# Reshaping a nanobody against a tail assembly chaperone

The surface this nanobody covered on its target, a tail assembly chaperone, was mostly helical. It combined a leucine-rich patch, several glutamine and asparagine side chains, and an acidic edge. All structures and outcomes here are predictions from a structural model, plausible but untested by experiment.

Target sequence: MAYQIKLNIKGETCVFTRNGEPTLRDTTNALKVQQQQLRMLNRKDGPSNDDYDENEKNLAKFAVDFWKNQFTTDDVVDGSSISLKSLDSINDAIGDSLSDGEEDKKDTAKKSPKRTSKKPLATLTTSTKQGSLKATD

Starting nanobody: EVQLVESGGGLVQAGGSLRLFCAASGFRVRNYNIAWLRQAPGKRREWVALIALLDIPLYAKSVKDRFTISRDNAKNTVSLQMNSLKPEDTAIYFCAKESILLPGEYDSWGQGTQVTVSS

The predicted pose of the binder on its target:
């Protein structure tokens, strides 16, 4: 599996490639992004400035580790843009890092999505009752 | 390029059910938080439900236990099953893609589908 990201670094469009399937490290980093974003969505008064800073940090850290340190977190923060679809590339990598099935390709495992694992306890245990994260709004 | 198209709306009697569909193109629904919002005449658009990564659903209190959001990654669609419909559920329903930079904010919207619940 090959993943590409485009970043503007010092005025130049640079393309970076990561080969290989997501690793446990990539999954852990992706879960941290998701958990922070779920916390932001559940805050009563909306996200704080610290929440936005943490979300940005988590996204940049994920990207740097996923693309094997070919660039820095500052390169991600300063070089990402809508026109380069940089954040879409990061989001695709996060999604694949959280999924161990081939939902787009007909997962051969077919049946038991075995996420018996270490999901963060609160969020993932509520997924058994998915219809109600308790929740709200 | 990024497009969201809602369908499945219509007229239904109170207590009835409808299933809404959101067909997405230009991005993969499995990689984003996708939400349903609704807007009744003369009111602000309000959040109804969201499906997060790993298919974790969130619901507004007013629809909890009556609505179910789900995702079909193979068809690149999100759906909203609406049961036990009430007249106050009458609205235009919109499917929206959440911004990865600004959770809780939406950067793309569909045109909406009308749901009318009569008594």
């Amino acid at each position: 599996m090959a993943y590409q990201i485009k970043l503007n670094i010092k005025g130049e469009t640079c393309v970076f490639t990561r080969n290989g399937e997501p690793t446990l490290r990539d999954t852990t980093n992706a879960l941290k992004v998701q958990q922070q974003q779920l916390r932001m969505l559940n805050r009563k008064d909306g996200p704080s400035n610290d929440d936005y800073d943490e979300n940005e940090k988590n996204l940049a850290k994920f990207a740097v580790d996923f693309w094997k340190n070919q660039f820095t977190t500052d390169d991600v923060v300063d070089g990402s843009s809508i026109s380069l679809k940089s954040l879409d590339s990061i989001n695709d990598a996060i999604g694949d890092s959280l999924s161990d099935g081939e939902e787009d390709k007909k997962d051969t495992a077919k049946k038991s999505p075995k996420r018996t694992s270490k999901k963060p306890l609160a969020t993932l245990t509520t997924s058994t009752k998915q219809g109600s994260l308790k929740a709200t709004d | 390029e990024v497009q969201l198209v809602e369908s499945g709306g219509g007229l239904v009697q109170a207590g009835g059910s409808l299933r809404l569909f959101c067909a997405a193109s230009g991005f993969r629904v499995r990689n984003y938080n996708i939400a349903w919002l609704r807007q009744a005449p003369g009111k602000r658009r309000e959040w109804v439900a969201l499906i997060a990564l790993l298919d974790i659903p969130l619901y507004a209190k007013s629809v909890k236990d009556r609505f179910t959001i789900s995702r079909d990654n193979a068809k690149n669609t999100v759906s909203l099953q609406m049961n036990s419909l009430k007249p106050e559920d009458t609205a235009i329903y919109f499917c929206a893609k959440e911004s990865i930079l600004l959770p809780g904010e939406y950067d793309s919207w569909g045109q909406g589908t009308q749901v009318t619940v009569s008594s």

Numbering is sequential along each chain and follows no antibody scheme. At the start, the binder's CDR1 loop faced target Asp88, Asn91, Asp92, Asp96 and Glu103. CDR2 lay against target Gln34, Leu38, Leu41 and Leu98, while CDR3 reached from target Gln37, Met40 and Leu41 to Asn55, Leu87 and Asn91. Each variant was made from, and compared with, the best design so far, called the parent sequence.

## The leucine patch and the surroundings of target Asn91

I56Q+I100E ranked far worse than the starting design. Binder Ile56 had rested against target Leu38, and binder Ile100 against target Leu87 and Asn91. The variant could not be placed reliably, so its contacts are unknown, but polar or charged side chains are plausibly poor partners for those leucines.

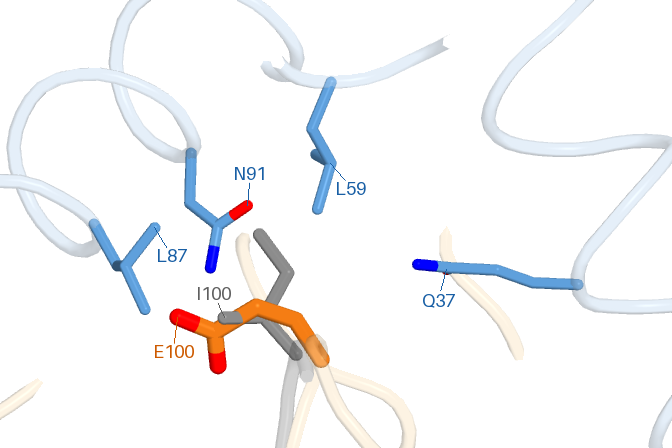
I100E near target Leu87 and Asn91, with the old side chain in gray, the new one in orange and target residues in blue. Only one of the repeated predictions is pictured each time, with dashes for its possible hydrogen bonds; the text goes by what most predictions agree on, which may be fewer bonds.

Y32L+E98Y was predicted to be very harmful. Binder Tyr32 had hydrogen-bonded to target Asp88 and leaned on Asn91, while binder Glu98 had only grazed target Leu41. No dependable binding arrangement emerged. Leucine cannot make that hydrogen bond, and tyrosine needs more room than glutamate, so either swap could have contributed.

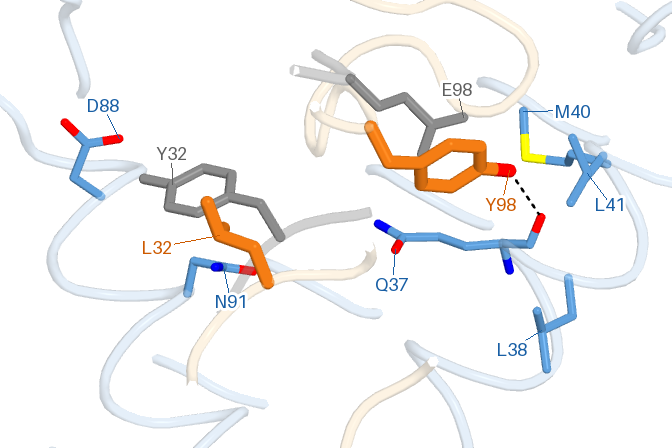
Y32L+E98Y, with target Leu41, Asp88 and Asn91.

Y32H+P57A was predicted to be harmless, ranking about level with the parent sequence, which was retained. In a shifted pose, binder His32 still met target Asn91 but lacked the bond to Asp88. Binder position 57 had no lasting contact before or after. The tyrosine's hydrogen bond therefore seemed dispensable.

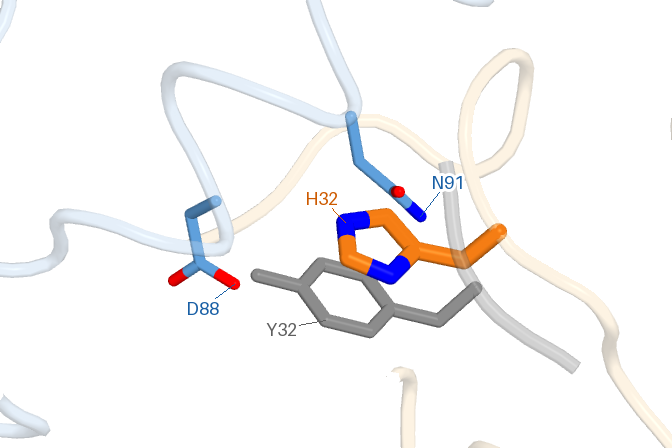
Y32H beside target Asp88 and Asn91.

With L58S+L102V, the nanobody was predicted to bind more weakly. Binder Leu58 had touched target Leu41, whereas binder Leu102 had no consistent partner. Trading a nonpolar contact for a small, polar serine is the likelier cause, although the variant's placement was too uncertain to check.

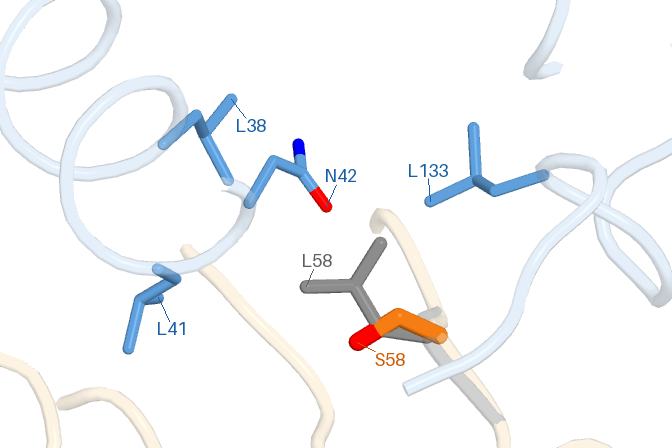
L58S, laid onto the earlier design's pose, near target Leu38 and Leu41.

I56L+E98Y ranked far worse. The original binder residues had met target Leu38 and, faintly, Leu41, and no trustworthy pose was found for their replacements. Because I56L is chemically mild and both variants carrying E98Y fared badly, suspicion fell on the large ring at binder position 98, though it was never tested alone.

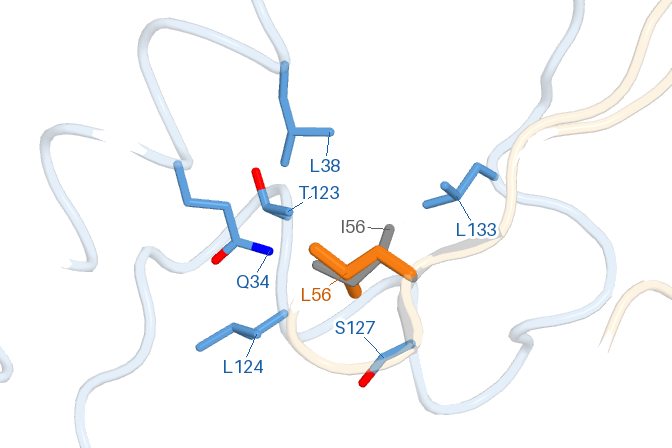
I56L, overlaid on the earlier design's pose, near target Gln34 and Leu38.

## Between the target's glutamines and its acidic edge

N33Y+I100L ranked far better and became the parent sequence. Binder Asn33 had scarcely reached target Gln37 and Leu41. In the shifted pose, its replacement Tyr33 lay against target Gln34, Gln37 and Leu41 and hydrogen-bonded to Gln37. Binder Leu100 kept the contact with target Asn91 but not Leu87. The new contacts point to the tyrosine, whose ring and hydroxyl suit a partly polar surface, although the two swaps were not separated.

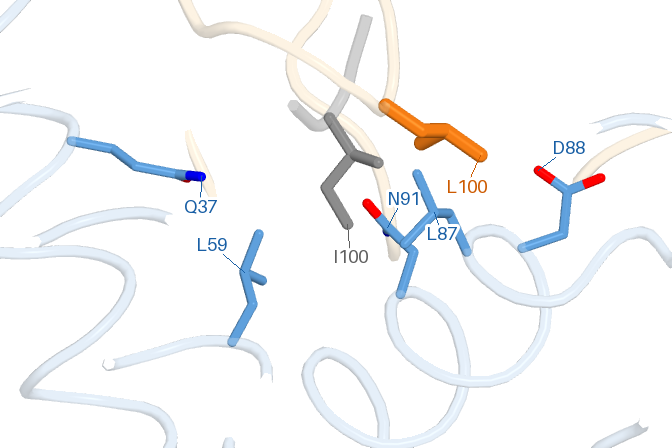
I100L among target Gln37, Leu59, Leu87 and Asn91.

Y32R+Y33N was predicted to be harmful. Binder Tyr32 had by now touched only target Asn91. As the pose moved, the arginine kept that contact and added salt bridges to target Asp88 and Asp92. However, binder Asn33 held none of the tyrosine's contacts, and binder Leu53 no longer rested on target Gln34. The salt bridges apparently could not make up for losing the ring at position 33.

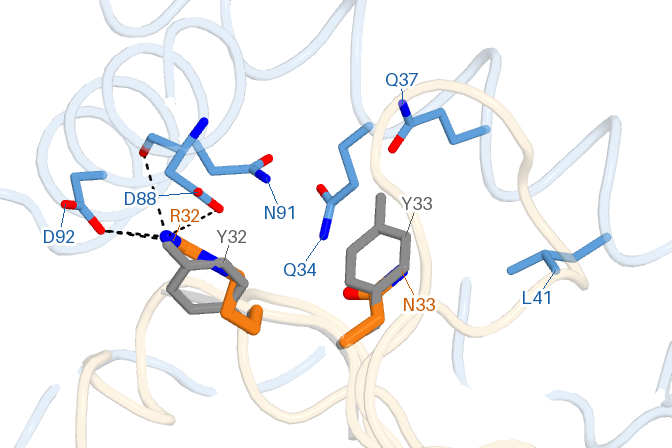
Y32R+Y33N, with target Gln34, Gln37, Asp88 and Asp92.

Y32R+L102R was predicted to bind more tightly, and both swaps were carried forward. Binder Arg32 again paired with target Asp88 and Asp92, a natural match for a long, positive side chain. This time binder Tyr33 remained, and gained a hydrogen bond to target Gln34 in the adjusted pose. Binder Arg102 lay against target Tyr52, as the leucine had in the parent sequence. The contrast with the previous variant supports keeping Tyr33, though L102R may also have helped.

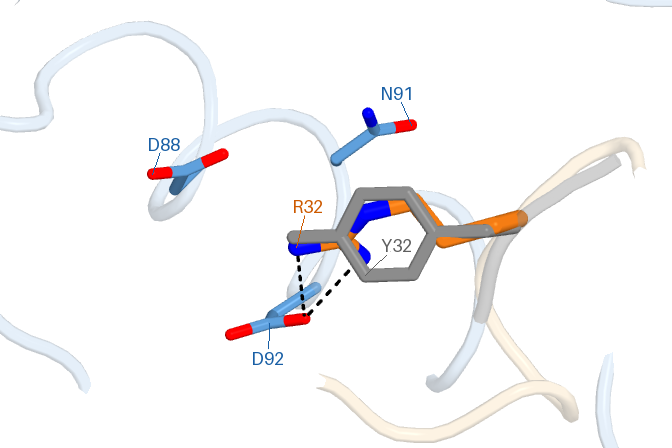
Y32R beside target Asp88, Asn91 and Asp92.

R30H+R32S ranked far worse. Binder Arg30 had bonded to the backbone of target Glu102 and formed a salt bridge with Asp104, whereas histidine only brushed target Asp96. Binder Ser32 lost the bridges to target Asp88 and Asp92 and hardly reached Asn91. Binder Arg28 picked up target Asp92, but probably too little positive charge remained along the acidic edge.

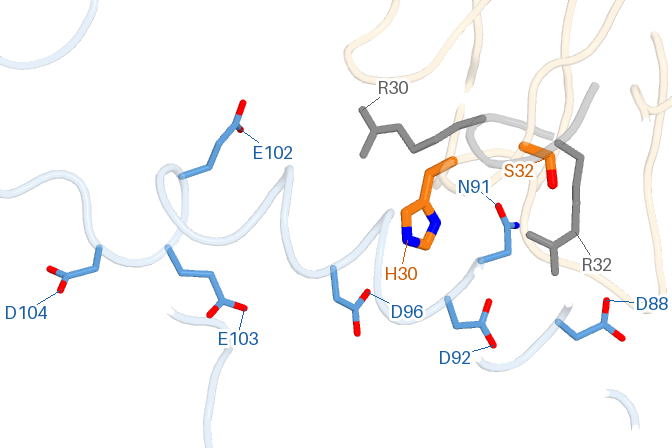
R30H+R32S, with target Asp88, Asp92, Asp96, Glu102 and Asp104.

## Around target Leu98 and Tyr52

L53Y+P103L was predicted to bind much more weakly. Binder Tyr53 kept the leucine's contacts with target Gln34 and Leu98 and added Ile94 and Gly95. Binder Leu103 held target Gln37 and Met40 but lost the proline's contact with Leu41. The pose also shifted, parting binder Tyr33 from target Gln34 and binder Arg32 from target Asn91. Extra contacts at one position can evidently come with losses elsewhere.

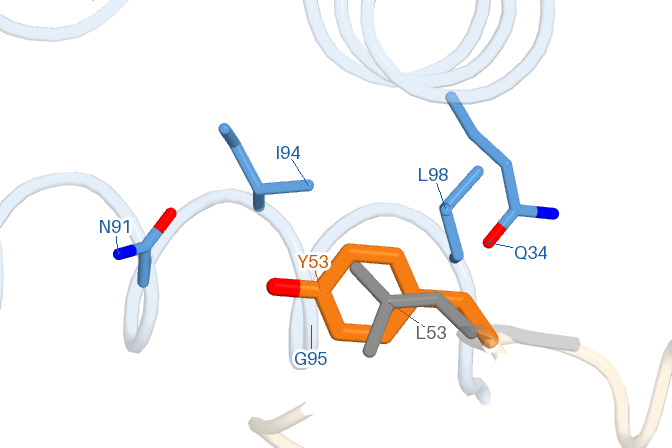
L53Y near target Gln34, Ile94, Gly95 and Leu98, with the old binder laid onto the new pose.

For R28Y+R102Y, the ranking was far worse. Binder Arg28 had formed a salt bridge with target Asp96, and the tyrosine found no stable partner. Binder Tyr102 still met target Tyr52, while binder Arg30 lost its bond to the backbone of target Glu102. Weaker pairing with the acidic edge is a reasonable explanation, especially as both swaps removed positive charge.

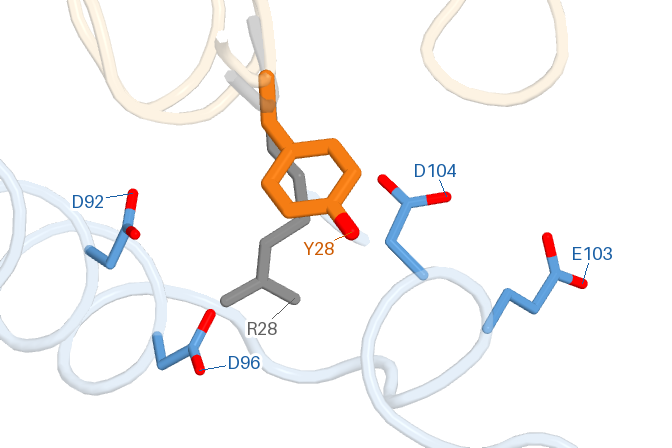
R28Y, with target Asp92, Asp96, Glu103 and Asp104.

L53Y+D55P was predicted to be strongly harmful. Binder Tyr53 again reached target Ile94 and Gly95, and now hydrogen-bonded to Asn91 too. Binder position 55 made no steady contact in either form, though proline may have constrained the loop. In both L53Y variants, binder Tyr33 lost its hydrogen bond to target Gln34, suggesting that the larger ring disturbed the neighboring fit.

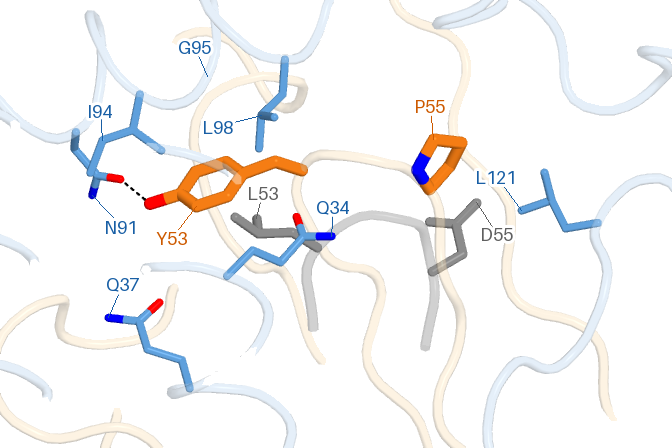
L53Y+D55P near target Gln34, Asn91, Ile94 and Leu98.

L53N+L54V ranked far worse. Both new binder residues still touched target Leu98, and Asn53 kept the backbone hydrogen bond to target Gln34. Yet neither binder Asn53 nor Tyr33 now nestled against that glutamine, and the tyrosine's bond to it disappeared. Leucine's size and nonpolar shape at position 53 may help seat this part of the interface.

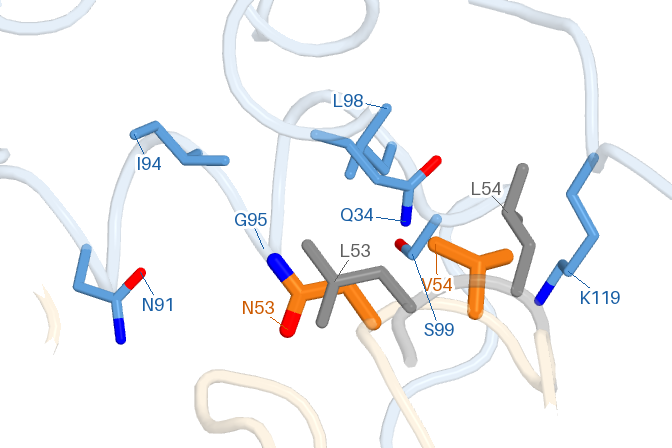
L53N+L54V, with target Gln34, Gly95 and Leu98.

## The helix bearing target Gln37 and Leu41

Y33A+L50E was predicted to weaken binding greatly. Binder Tyr33 had engaged target Gln34, Gln37 and Leu41, and binder Leu50 had also covered that leucine. The variant had no reliable pose. Removing the ring while putting a charge beside a nonpolar patch probably spoiled the fit, but each swap's share is unknown.

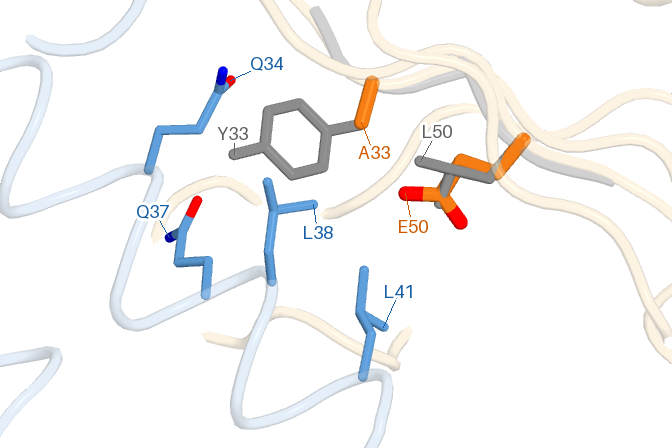
Y33A+L50E, laid onto the earlier design's pose, near target Gln34, Gln37 and Leu41.

R28E+E98W ranked far worse. Binder Glu28 lost the salt bridge to target Asp96 and brought negative charge toward an acidic surface. Binder Trp98 met target Gln37 as well as Leu41, which the glutamate already contacted, but the pose moved and binder Leu100 lost its backbone bond to target Gln37. Repulsion, crowding or both could account for the result.

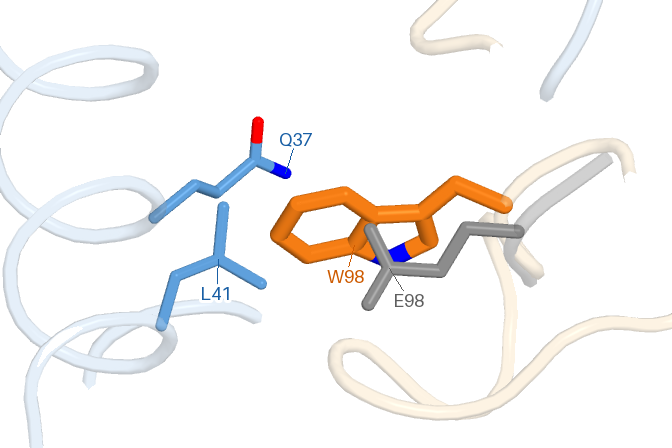
E98W beside target Gln37 and Leu41.

The pair R102N+P103S was predicted to be very harmful. Binder Asn102 only skimmed target Tyr52 and Asn55, where arginine had rested against the tyrosine. Binder Ser103 kept target Leu41 but lost Gln37 and Met40. The smaller side chains covered less of the target, and removing proline may have loosened CDR3.

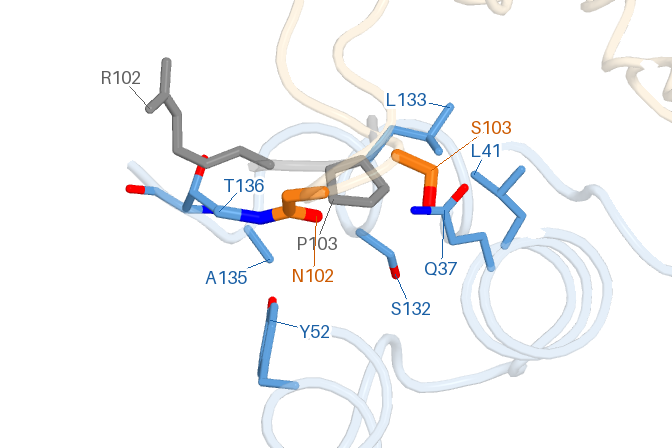
R102N+P103S near target Gln37, Leu41 and Tyr52, with the old binder laid onto the new pose.

L54M+E98V was predicted to be helpful, and both swaps were kept. Binder Met54 touched target Leu98 as leucine had, while binder Val98 gave up the contact with target Leu41. In the shifted pose, binder Ile56 gained target Leu38 and binder Leu100 gained target Ile90, although binder Leu50 and Ala74 lost contacts. The swapped residues' own contacts do not explain the gain, which may reflect better seating of the loops.

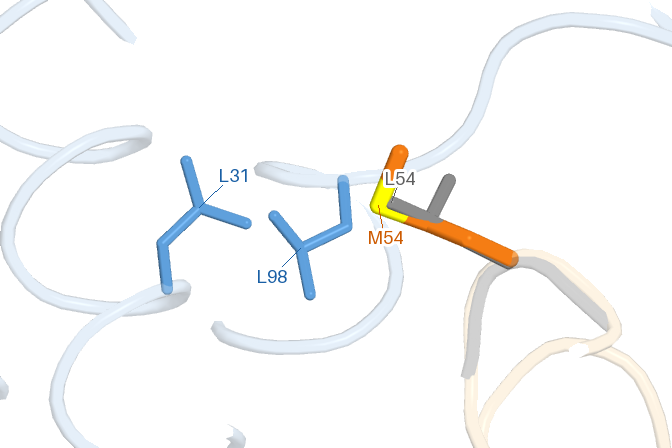
L54M near target Leu31 and Leu98, with the old binder overlaid on the new pose.

## The whole interface

The best design overall carried Y32R+N33Y+L54M+E98V+I100L+L102R. It ranked far better than the start, and its interface was predicted with confidence.

Final nanobody: EVQLVESGGGLVQAGGSLRLFCAASGFRVRNRYIAWLRQAPGKRREWVALIALMDIPLYAKSVKDRFTISRDNAKNTVSLQMNSLKPEDTAIYFCAKVSLLRPGEYDSWGQGTQVTVSS

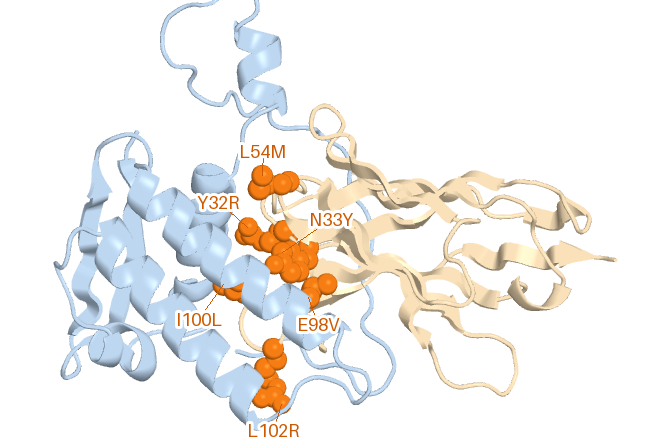
The final complex, with the target in pale blue, the binder in pale orange and side chains that differ from the start as orange spheres.

Because the swaps came in pairs, preferences at single positions remain inferences. Along the acidic edge, the predictions favor arginines at binder positions 28, 30 and 32, which finally paired with target Asp96, Glu103, and Asp88 plus Asp92, respectively. Beside them, they favor a tyrosine at binder position 33 that both covers and hydrogen-bonds to target Gln34 and Gln37.

Over the target's leucines, the predictions favor medium-sized nonpolar side chains: binder Leu53 and Met54 at target Leu98, binder Ile56 and Leu58 around target Leu38 and Leu41, and binder Leu100 at target Leu59, Leu87 and Ile90. They also favor keeping binder Arg102 against target Tyr52, and binder Pro103 against target Gln37, Met40 and Leu41.

The changes they disfavor are removing positive charge from CDR1, shrinking binder Tyr33, placing large rings at binder positions 53 or 98, replacing binder Pro103, and turning the partners of the target's leucines polar or acidic.